# Design review: a nanobody against a DUF6966 domain protein

The starting design was a 117-residue nanobody modelled against a DUF6966 domain-containing protein from the Terrabacteria group. All structures and outcomes here were computed, and none was measured in an assay.

Target sequence: MDYYLQALQTMHYILNSQNDPNAWFENWVKWISKDITDWEFRQNTDHHIRAYGGMGSFNDLPQIRGGNGNYSIIFDLLRSFCYRFAHLYGKVNKPLDELEEEILHDICNADYQPYKVVNEQVTDYLRAGTLLKNIDVIR

Starting nanobody: QVQLVESGGGLVQPGGSLRLSCAASRSLTSLDVAGWYRQAPGKERESVASHELGDRLYYADSVKGRFTISRDNAKNTVYLQMNSLKPEDTAVYYCTTYSLNTYELSWGQGTQVTVSS

Modelled complex:
């Protein structure tokens, strides 16, 4: 199971779970839906790359809630992974699994790790191909 | 798991037409993406056409203007109308579906299309 697909699916799930009376998340649910389709069927990341940059971008979301506070932590990790993966895929001479593992390793081994326990569980579930199934048991 | 059964493949001469059908075991209105892949001998699978969320249509550049995807929700069937067929279109064609509610990708067993003189 590739990490990028799991990350997109899990972000889609988290966004779709938000209490959204002002439709702040609805457009991003649709955006990530296309990213999932583009990747599943065509291994294309160009649409996801366009989610970033400028005011109101994917980096400018309202506060993510839920999962006893863990959804925001998980979402931030996965967004960072997807950003890096989408910008590097097809641009470096590296097997897919090596690229994904290198990116995950770099994000999780940054100098400051305030959410180490959550990040380790996310990493373990990504490697097992079971992140979405286990999202609500992460502590 | 959605079961998918393709039909309509066969042998056809260049310039001919075929219509592929894919019957789904579950309502197409519960499936967010329905489409067609193909795999030629010695090549990777490629996405040919899909009917996606928001009624967005995708076609590979190699088939634009010649192939048309459609769906009939009452019959739970996805169609691929293939016109002006070329030898390069020879492949096994697979029906695919994807659900954004369950995150499940489903494939049929495939139907052979052979375009030859």
């Amino acid at each position: 199971m590739d990490y990028y697909l799991q990350a997109l699916q899990t972000m889609h799930y988290i966004l779709n779970s938000q209490n959204d009376p002002n439709a702040w998340f609805e457009n991003w649910v649709k955006w990530i839906s296309k990213d999932i389709t583009d990747w599943e069927f065509r291994q294309n990341t160009d649409h996801h790359i366009r989610a970033y940059g400028g005011m109101g971008s994917f980096n400018d979301l309202p506060q993510i809630r839920g999962g006893n506070g863990n959804y925001s932590i998980i979402f931030d990790l996965l967004r960072s992974f997807c950003y890096r993966f989408a910008h590097l895929y097809g641009k470096v001479n590296k097997p897919l699994d090596e690229l994904e593992e290198e990116i995950l390793h770099d994000i999780c081994n940054a100098d400051y790790q305030p959410y180490k326990v959550v990040n380790e569980q996310v990493t373990d579930y990504l490697r097992a191909g079971t992140l979405l199934k286990n999202i609500d048991v992460i502590r | 798991q959605v079961q998918l059964v393709e039909s309509g493949g066969g042998l056809v001469q260049p310039g001919g037409s075929l219509r592929l059908s894919c019957a789904a075991s579950r309502s197409l209105t519960s499936l967010d993406v329905a489409g067609w892949y193909r795999q030629a001998p010695g090549k990777e699978r490629e996405s040919v056409a899909s009917h996606e969320l928001g009624d967005r249509l995708y076609y590979a550049d190699s088939v634009k203007g010649r192939f048309t995807i459609s769906r009939d929700n009452a019959k739970n069937t996805v169609y691929l109308q293939m016109n002006s067929l070329k030898p390069e279109d020879t492949a096994v064609y697979y029906c695919t579906t994807y659900s954004l509610n369950t995150y499940e990708l489903s494939w049929g067993q495939g139907t052979q299309v052979t375009v030859s003189s």

Residues are numbered sequentially along each chain, without an antibody numbering scheme.

The nanobody sat on a largely helical surface. In CDR3, Tyr98, Leu100 and Tyr103 covered the target's Gln9, His12, Tyr13, Ser33, Ile36 and Leu132. The target's Phe41 was surrounded by the binder's Val33, Tyr37, Ser47, Tyr98 and Leu105. CDR2 faced a charged stretch containing the target's Lys34, Asp38 and Arg42. Each variant was made from, and compared with, the best design up to that point, called the current lead.

## 1. Binder positions 96 and 103

This CDR3 variant changed threonine 96 to phenylalanine and tyrosine 103 to asparagine. Thr96 had grazed the target's Phe41, while Tyr103 lay against the target's Gln9, His12 and Leu132 and hydrogen-bonded to His12 and the Tyr13 backbone.

Predicted affinity fell sharply, and the complex could not be modelled reliably. Asparagine probably could not cover the ring's surface, though crowding by Phe96 may also have contributed.

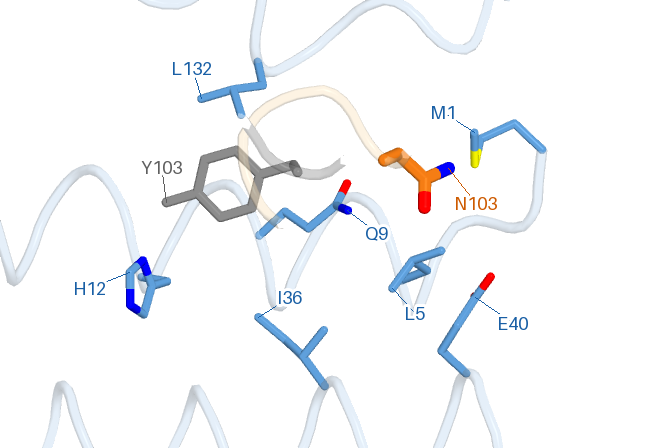
Tyrosine 103 to asparagine is shown near the target's Gln9, His12 and Leu132, with the old side chain gray, the new one orange and target residues blue. Here and below, any dashes link polar atoms that lie close in one sampled model; a bond that most other predictions lack is treated as absent in the text.

## 2. Binder positions 56 and 98

Arginine 56 to serine, in CDR2, was paired with tyrosine 98 to alanine. Arg56 had rested against the target's like-charged Lys34. Tyr98 hydrogen-bonded to the target's Gln9 and touched Ile36, Glu40 and Phe41.

The variant was expected to be a much weaker binder, and its placement was uncertain. Removing a central ring seemed the likelier cause, although the mutations were not separated.

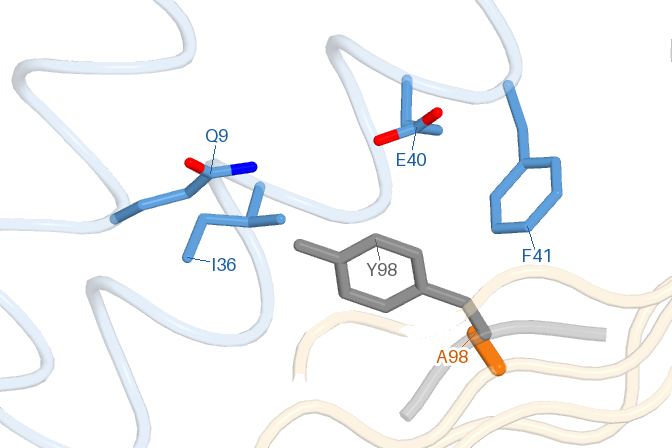
Tyrosine 98 to alanine is shown with the target's Gln9, Ile36, Glu40 and Phe41.

## 3. Binder position 98

The only mutation was tyrosine 98 to phenylalanine, which kept the ring and removed the hydroxyl that could hydrogen-bond to the target's Gln9.

Predicted affinity dropped steeply, with no dependable binding arrangement. This implicated the hydroxyl, though without a reliable structure its role remained an inference.

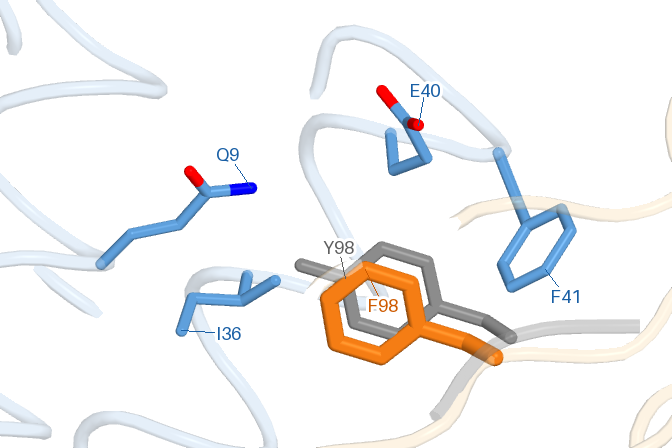
Tyrosine 98 to phenylalanine appears beside the target's Gln9, Ile36, Glu40 and Phe41.

## 4. Binder positions 50 and 105

Serine 50 to glutamate, in CDR2, came with leucine 105 to tryptophan, in CDR3. Ser50 had brushed the target's Arg42, and Leu105 lay against the target's Phe41.

A far weaker binder was expected, and no trustworthy complex emerged. Both replacements were larger, so either might have crowded the interface.

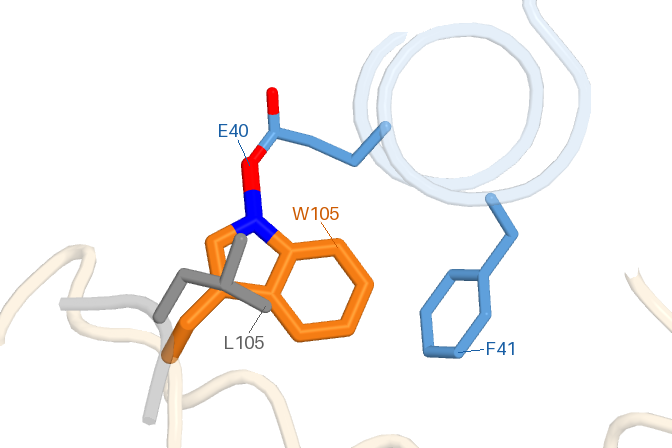
Leucine 105 to tryptophan is drawn with the target's Glu40 and Phe41.

## 5. Binder positions 96 and 105

Here the mutations were threonine 96 to arginine and leucine 105 to phenylalanine. Both original residues had touched the target's Phe41, the threonine only lightly.

Predicted affinity fell. Arg96 formed a salt bridge and a backbone hydrogen bond with the target's Glu40, while Phe105 met the target's Leu5 and Glu40. Neither retained Phe41, and the binder's Ser47 lost it too. The new charge pair apparently did not repay that lost packing.

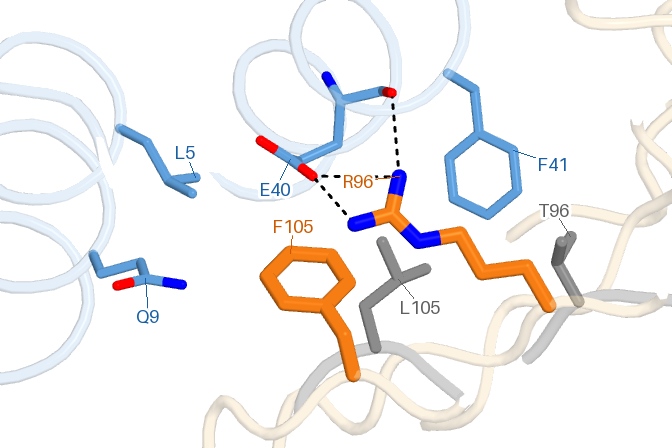
Threonine 96 to arginine and leucine 105 to phenylalanine are shown among the target's Leu5, Gln9, Glu40 and Phe41.

## 6. Binder positions 58 and 98

This variant combined tyrosine 58 to glycine with tyrosine 98 to leucine. Tyr58, in CDR2, had leaned on the target's Arg42, and Tyr98 spanned the target's Gln9, Ile36, Glu40 and Phe41.

It was expected to be a weaker binder. Gly58 scarcely reached Arg42, and Leu98 only skimmed Ile36 and Glu40, so lost packing was a plausible cause. The contacts did not explain why this variant stayed docked when the milder Phe98 variant had no reliable placement.

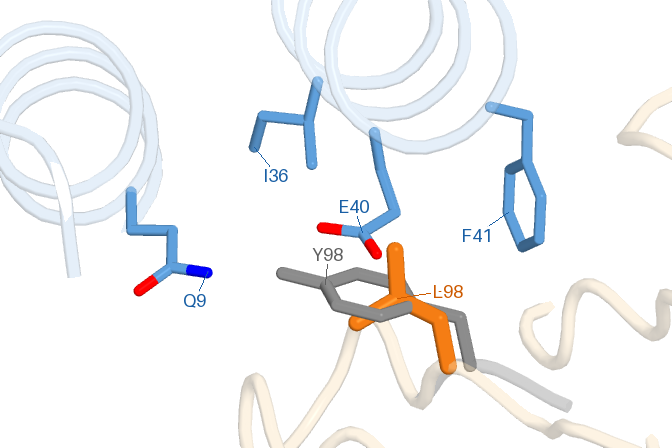
Tyrosine 98 to leucine is shown facing the target's Gln9, Ile36, Glu40 and Phe41.

## 7. Binder positions 56 and 103

Arginine 56 to glutamate reversed the charge beside the target's Lys34. With it came tyrosine 103 to histidine, at the site lined by the target's Gln9, His12, Tyr13 and Leu132.

There was a large fall in predicted affinity, and the binding geometry was unresolved. Glutamate should suit a nearby lysine, so suspicion fell mainly on the smaller, more polar histidine ring.

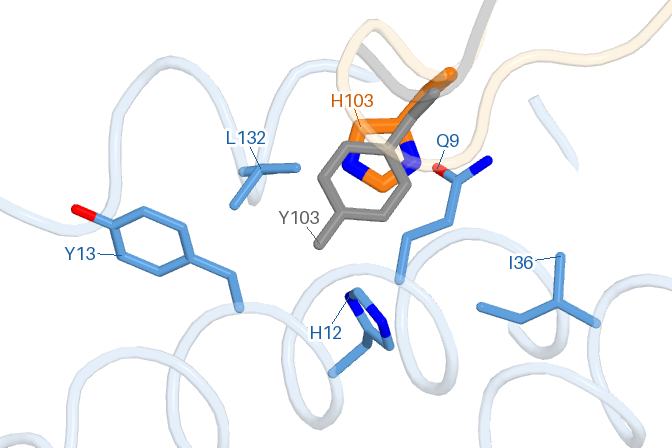
Tyrosine 103 to histidine is drawn with the target's Gln9, His12, Tyr13 and Leu132.

## 8. Binder positions 52 and 103

Glutamate 52 to proline accompanied tyrosine 103 to aspartate. Glu52, in CDR2, had touched the target's Thr37 and formed a salt bridge with Arg42, close to the like-charged Asp38. Tyr103 held the patch around the target's His12.

Predicted affinity fell a long way, leaving no credible model of the complex. Proline cannot form the salt bridge, and aspartate offers charge with little packing surface. Either could have been responsible.

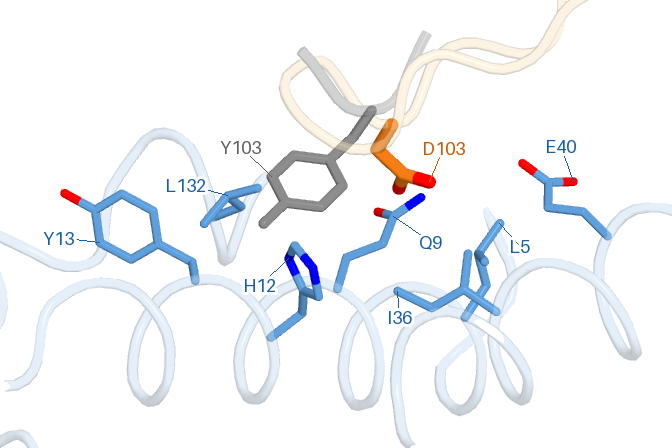
Tyrosine 103 to aspartate, overlaid on the earlier design's pose, is shown near the target's Gln9, His12, Tyr13 and Leu132.

## 9. Binder positions 58 and 103

The mutations were tyrosine 58 to isoleucine, beside the target's Arg42, and tyrosine 103 to phenylalanine, beside the target's Gln9, His12, Tyr13 and Leu132.

A weaker binder was expected. Ile58 still touched Arg42. Phe103 kept much of the packing and added the target's Ile36, but lost the hydrogen bonds to His12 and Tyr13. This suggested that the large ring seated the loop and the hydroxyl added grip, although Ile58 may have shared the cost. The starting design remained the current lead.

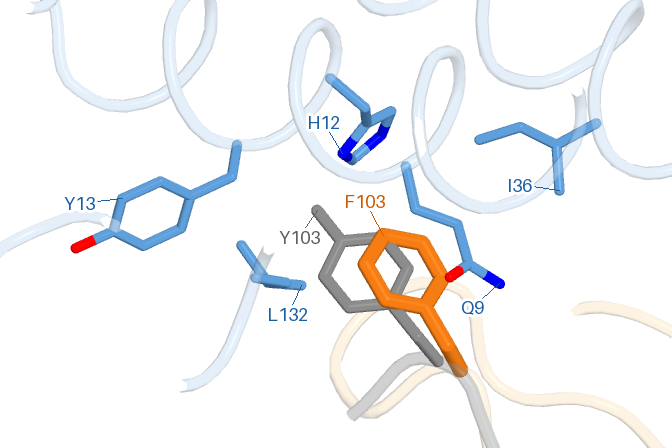
Tyrosine 103 to phenylalanine appears among the target's Gln9, His12, Tyr13, Ile36 and Leu132.

## 10. Binder positions 98 and 100

Tyrosine 98 to arginine was combined with leucine 100 to phenylalanine. Tyr98 had linked the target's Gln9 to the Phe41 region, and Leu100 touched the target's His12, Ser33 and Ile36.

Predicted affinity declined. Arg98 hydrogen-bonded to the target's Thr37 and formed a salt bridge with Glu40, giving up Gln9 and the tyrosine's packing. Phe100 touched only His12. With neither residue against Ile36, reduced hydrophobic contact probably mattered.

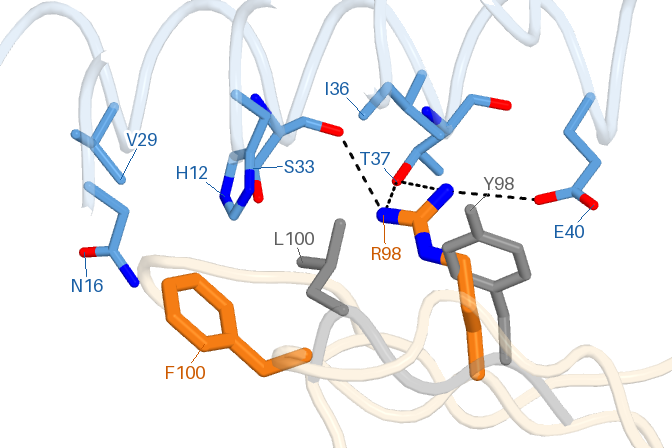
Tyrosine 98 to arginine and leucine 100 to phenylalanine are shown with the target's His12, Ser33, Ile36, Thr37 and Glu40.

## 11. Binder positions 53 and 56

Both mutations lay in CDR2: leucine 53 to phenylalanine and arginine 56 to alanine. Leu53 had only grazed the target's Ser33, and Arg56 sat against the target's Lys34.

Predicted affinity rose, and this variant became the current lead. Phe53 rested against Ser33 and Lys34, while Ala56 made no lasting contact. Relief of charge repulsion, added packing or both could have accounted for the gain.

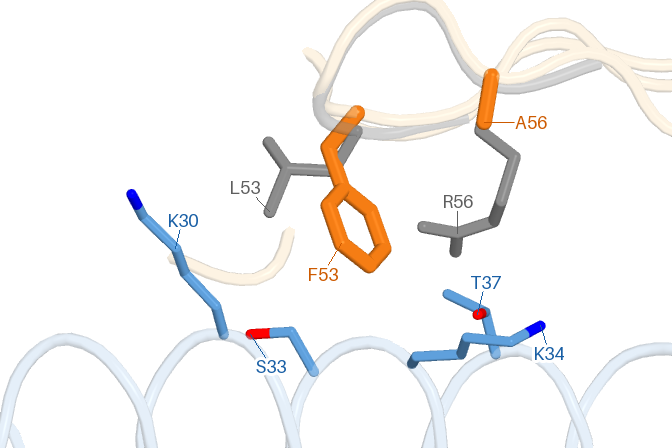
Leucine 53 to phenylalanine and arginine 56 to alanine are drawn near the target's Lys30, Ser33, Lys34 and Thr37.

## 12. Binder positions 58 and 105

Tyrosine 58 to glutamate was tested with leucine 105 to asparagine. The original residues had touched the target's Arg42 and Phe41, respectively.

The variant was expected to be a weaker binder than the current lead. Glu58 kept Arg42 and gained a salt bridge to the target's Lys34, but approached the negative Asp38. Asn105 left Phe41 and only brushed the target's Glu40. Repulsion and lost packing probably outweighed the salt bridge.

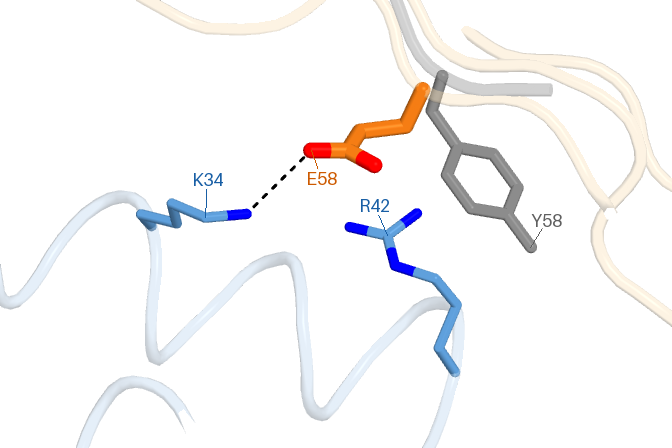
Tyrosine 58 to glutamate is shown with the target's Lys34 and Arg42.

## 13. Binder position 100

Leucine 100 to phenylalanine was now made alone. In the current lead, Leu100 touched the target's Ser33 and Ile36.

Predicted affinity rose, and the mutation was carried forward. Phe100 kept both contacts and reached the target's His12, while the binder's Tyr103 settled against the target's Tyr13. The larger ring appeared to fill this site better. Variant 10 had therefore probably suffered from Arg98, although its CDR2 also differed.

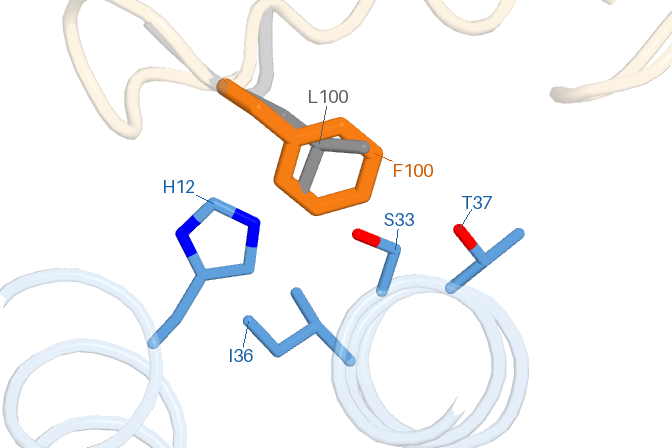
Leucine 100 to phenylalanine appears beside the target's His12, Ser33, Ile36 and Thr37.

## 14. Binder position 58

The single mutation was tyrosine 58 to glutamine, replacing the ring that lay against the target's Arg42.

This gave a fall in predicted affinity. Gln58 still touched Arg42, but the binder's Val33 lost the target's Thr37, and the binder's Tyr98 lost the target's Glu40. An aromatic face can stack with arginine, which may explain why every variant lacking Tyr58 fared worse.

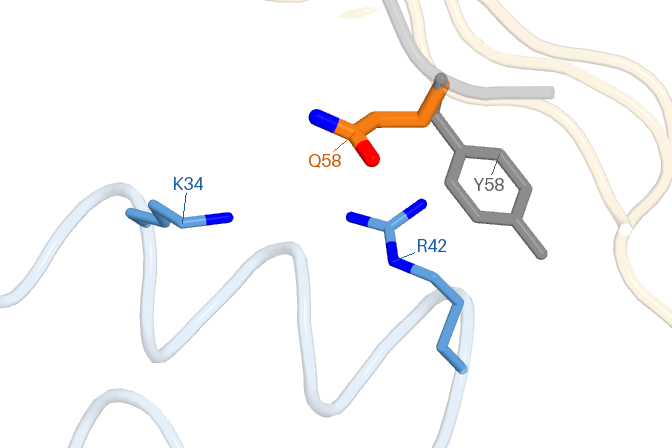
Tyrosine 58 to glutamine is drawn with the target's Lys34 and Arg42.

## 15. Binder positions 53 and 105

Phenylalanine 53 to proline was paired with leucine 105 to arginine. Phe53 had by then been touching the target's Lys30 and Ser33, and Leu105 the target's Phe41.

The result was expected to be a stronger binder and became the current lead. Arg105 retained Phe41 while adding a salt bridge and a backbone hydrogen bond to the target's Glu40. Pro53 only skimmed the target's Thr37. Engaging Glu40 without surrendering Phe41 was a plausible benefit, though proline may also have stiffened CDR2.

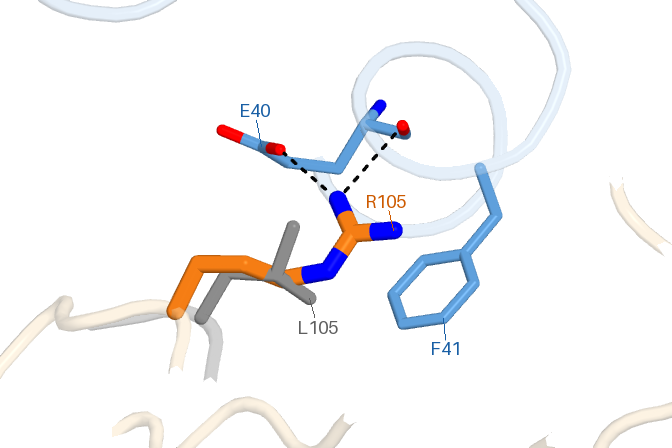
Leucine 105 to arginine is shown beside the target's Glu40 and Phe41.

## 16. Binder positions 50 and 103

This variant carried serine 50 to aspartate and tyrosine 103 to lysine. Ser50 had lightly touched the target's Arg42, and Tyr103 contacted the target's Gln9, His12, Tyr13 and Leu132.

Predicted affinity fell heavily, and the nanobody could not be placed with confidence. A flexible, charged lysine was probably a poor substitute for the ring, but both variants with an acid at position 50 had also fared badly.

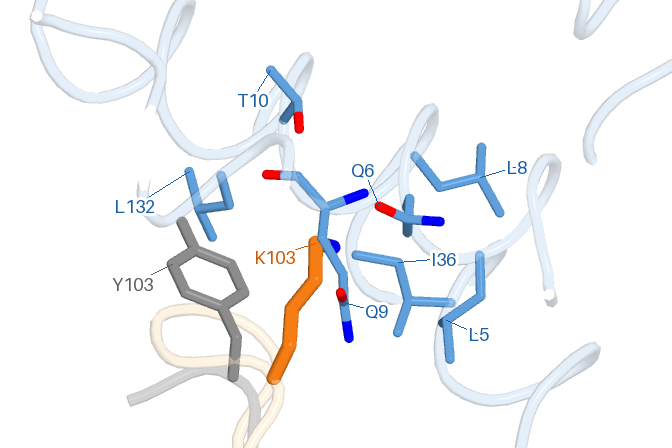
Tyrosine 103 to lysine, overlaid on the earlier design's pose, is shown near the target's Leu5, Gln9, Ile36 and Leu132.

## 17. Binder positions 52 and 105

Glutamate 52 to aspartate came with arginine 105 to threonine. Glu52 had touched the target's Thr37 and paired with Arg42, while Arg105 engaged the target's Glu40 and Phe41.

Predicted affinity rose, making this the current lead. Asp52 kept both interactions, and the binder's Pro53 closed against Thr37. Thr105 gave up the salt bridge but hydrogen-bonded to Glu40 and lay against both Glu40 and Phe41. Shorter side chains may have allowed a closer fit with less flexibility to lose.

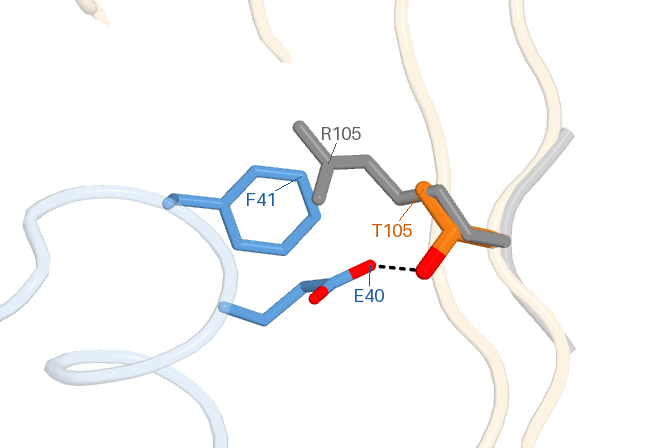
Arginine 105 to threonine is drawn with the target's Glu40 and Phe41.

## 18. Binder positions 57 and 105

Leucine 57 to threonine, in CDR2, accompanied threonine 105 to arginine. Leu57 had no persistent target contact, and Thr105 touched the target's Glu40 and Phe41.

A weaker binder was expected, so neither mutation was kept. Arg105 restored the Glu40 salt bridge, Thr57 made no steady contact, and the binder's Pro53 lost its packing with the target's Thr37. Threonine thus seemed preferable at position 105, although an indirect effect of Thr57 could not be excluded.

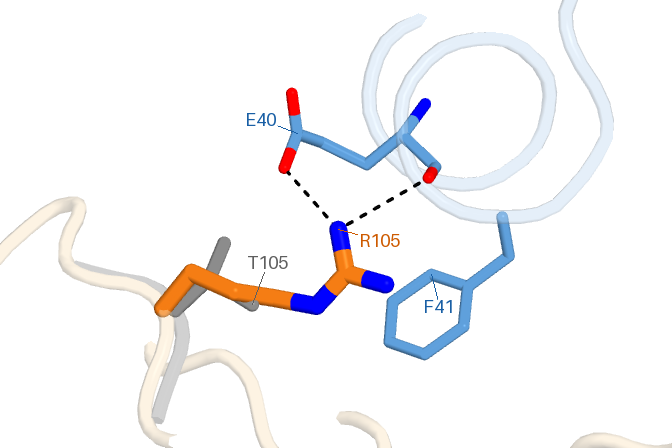
Threonine 105 to arginine appears next to the target's Glu40 and Phe41.

## The final design

Variant 17 was the best overall. Its interface was modelled with confidence, and it was expected to be a much stronger binder than the starting design. It differed from the start by carrying Asp52, Pro53, Ala56, Phe100 and Thr105.

Final nanobody: QVQLVESGGGLVQPGGSLRLSCAASRSLTSLDVAGWYRQAPGKERESVASHDPGDALYYADSVKGRFTISRDNAKNTVYLQMNSLKPEDTAVYYCTTYSFNTYETSWGQGTQVTVSS

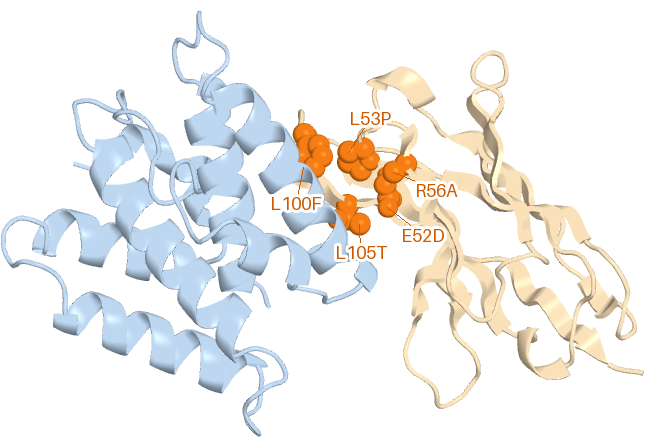
The final complex is shown with the target pale blue, the binder pale orange and the side chains that differ from the start as orange spheres.

## What this target wants from a binder

The predictions favored an aromatic CDR3. The binder's Tyr98 joined a hydrogen bond with the target's Gln9 to packing against Ile36 and Phe41, and even phenylalanine could not replace it. The binder's Tyr103 combined packing and hydrogen bonding around the target's His12 and Tyr13. Between them, position 100 preferred phenylalanine to leucine over the target's His12, Ser33 and Ile36.

The target's Phe41 was covered by the binder's Val33, Tyr37 and residue 105. That last position did best with a compact threonine that also hydrogen-bonded to the target's Glu40. Around the target's Arg42, the predictions favored tyrosine at binder position 58, a short acid at 52 and the original serine at 50. Proline at 53 and a small, neutral residue at 56 accompanied gains, though neither was tested alone.

The predictions argued against replacing Tyr58, Tyr98 or Tyr103 of the binder. On the less direct evidence of paired mutations, they also disfavored acids at position 50, large residues at 96, aromatics at 105, and salt bridges gained at the expense of packing against the target's Ile36 or Phe41.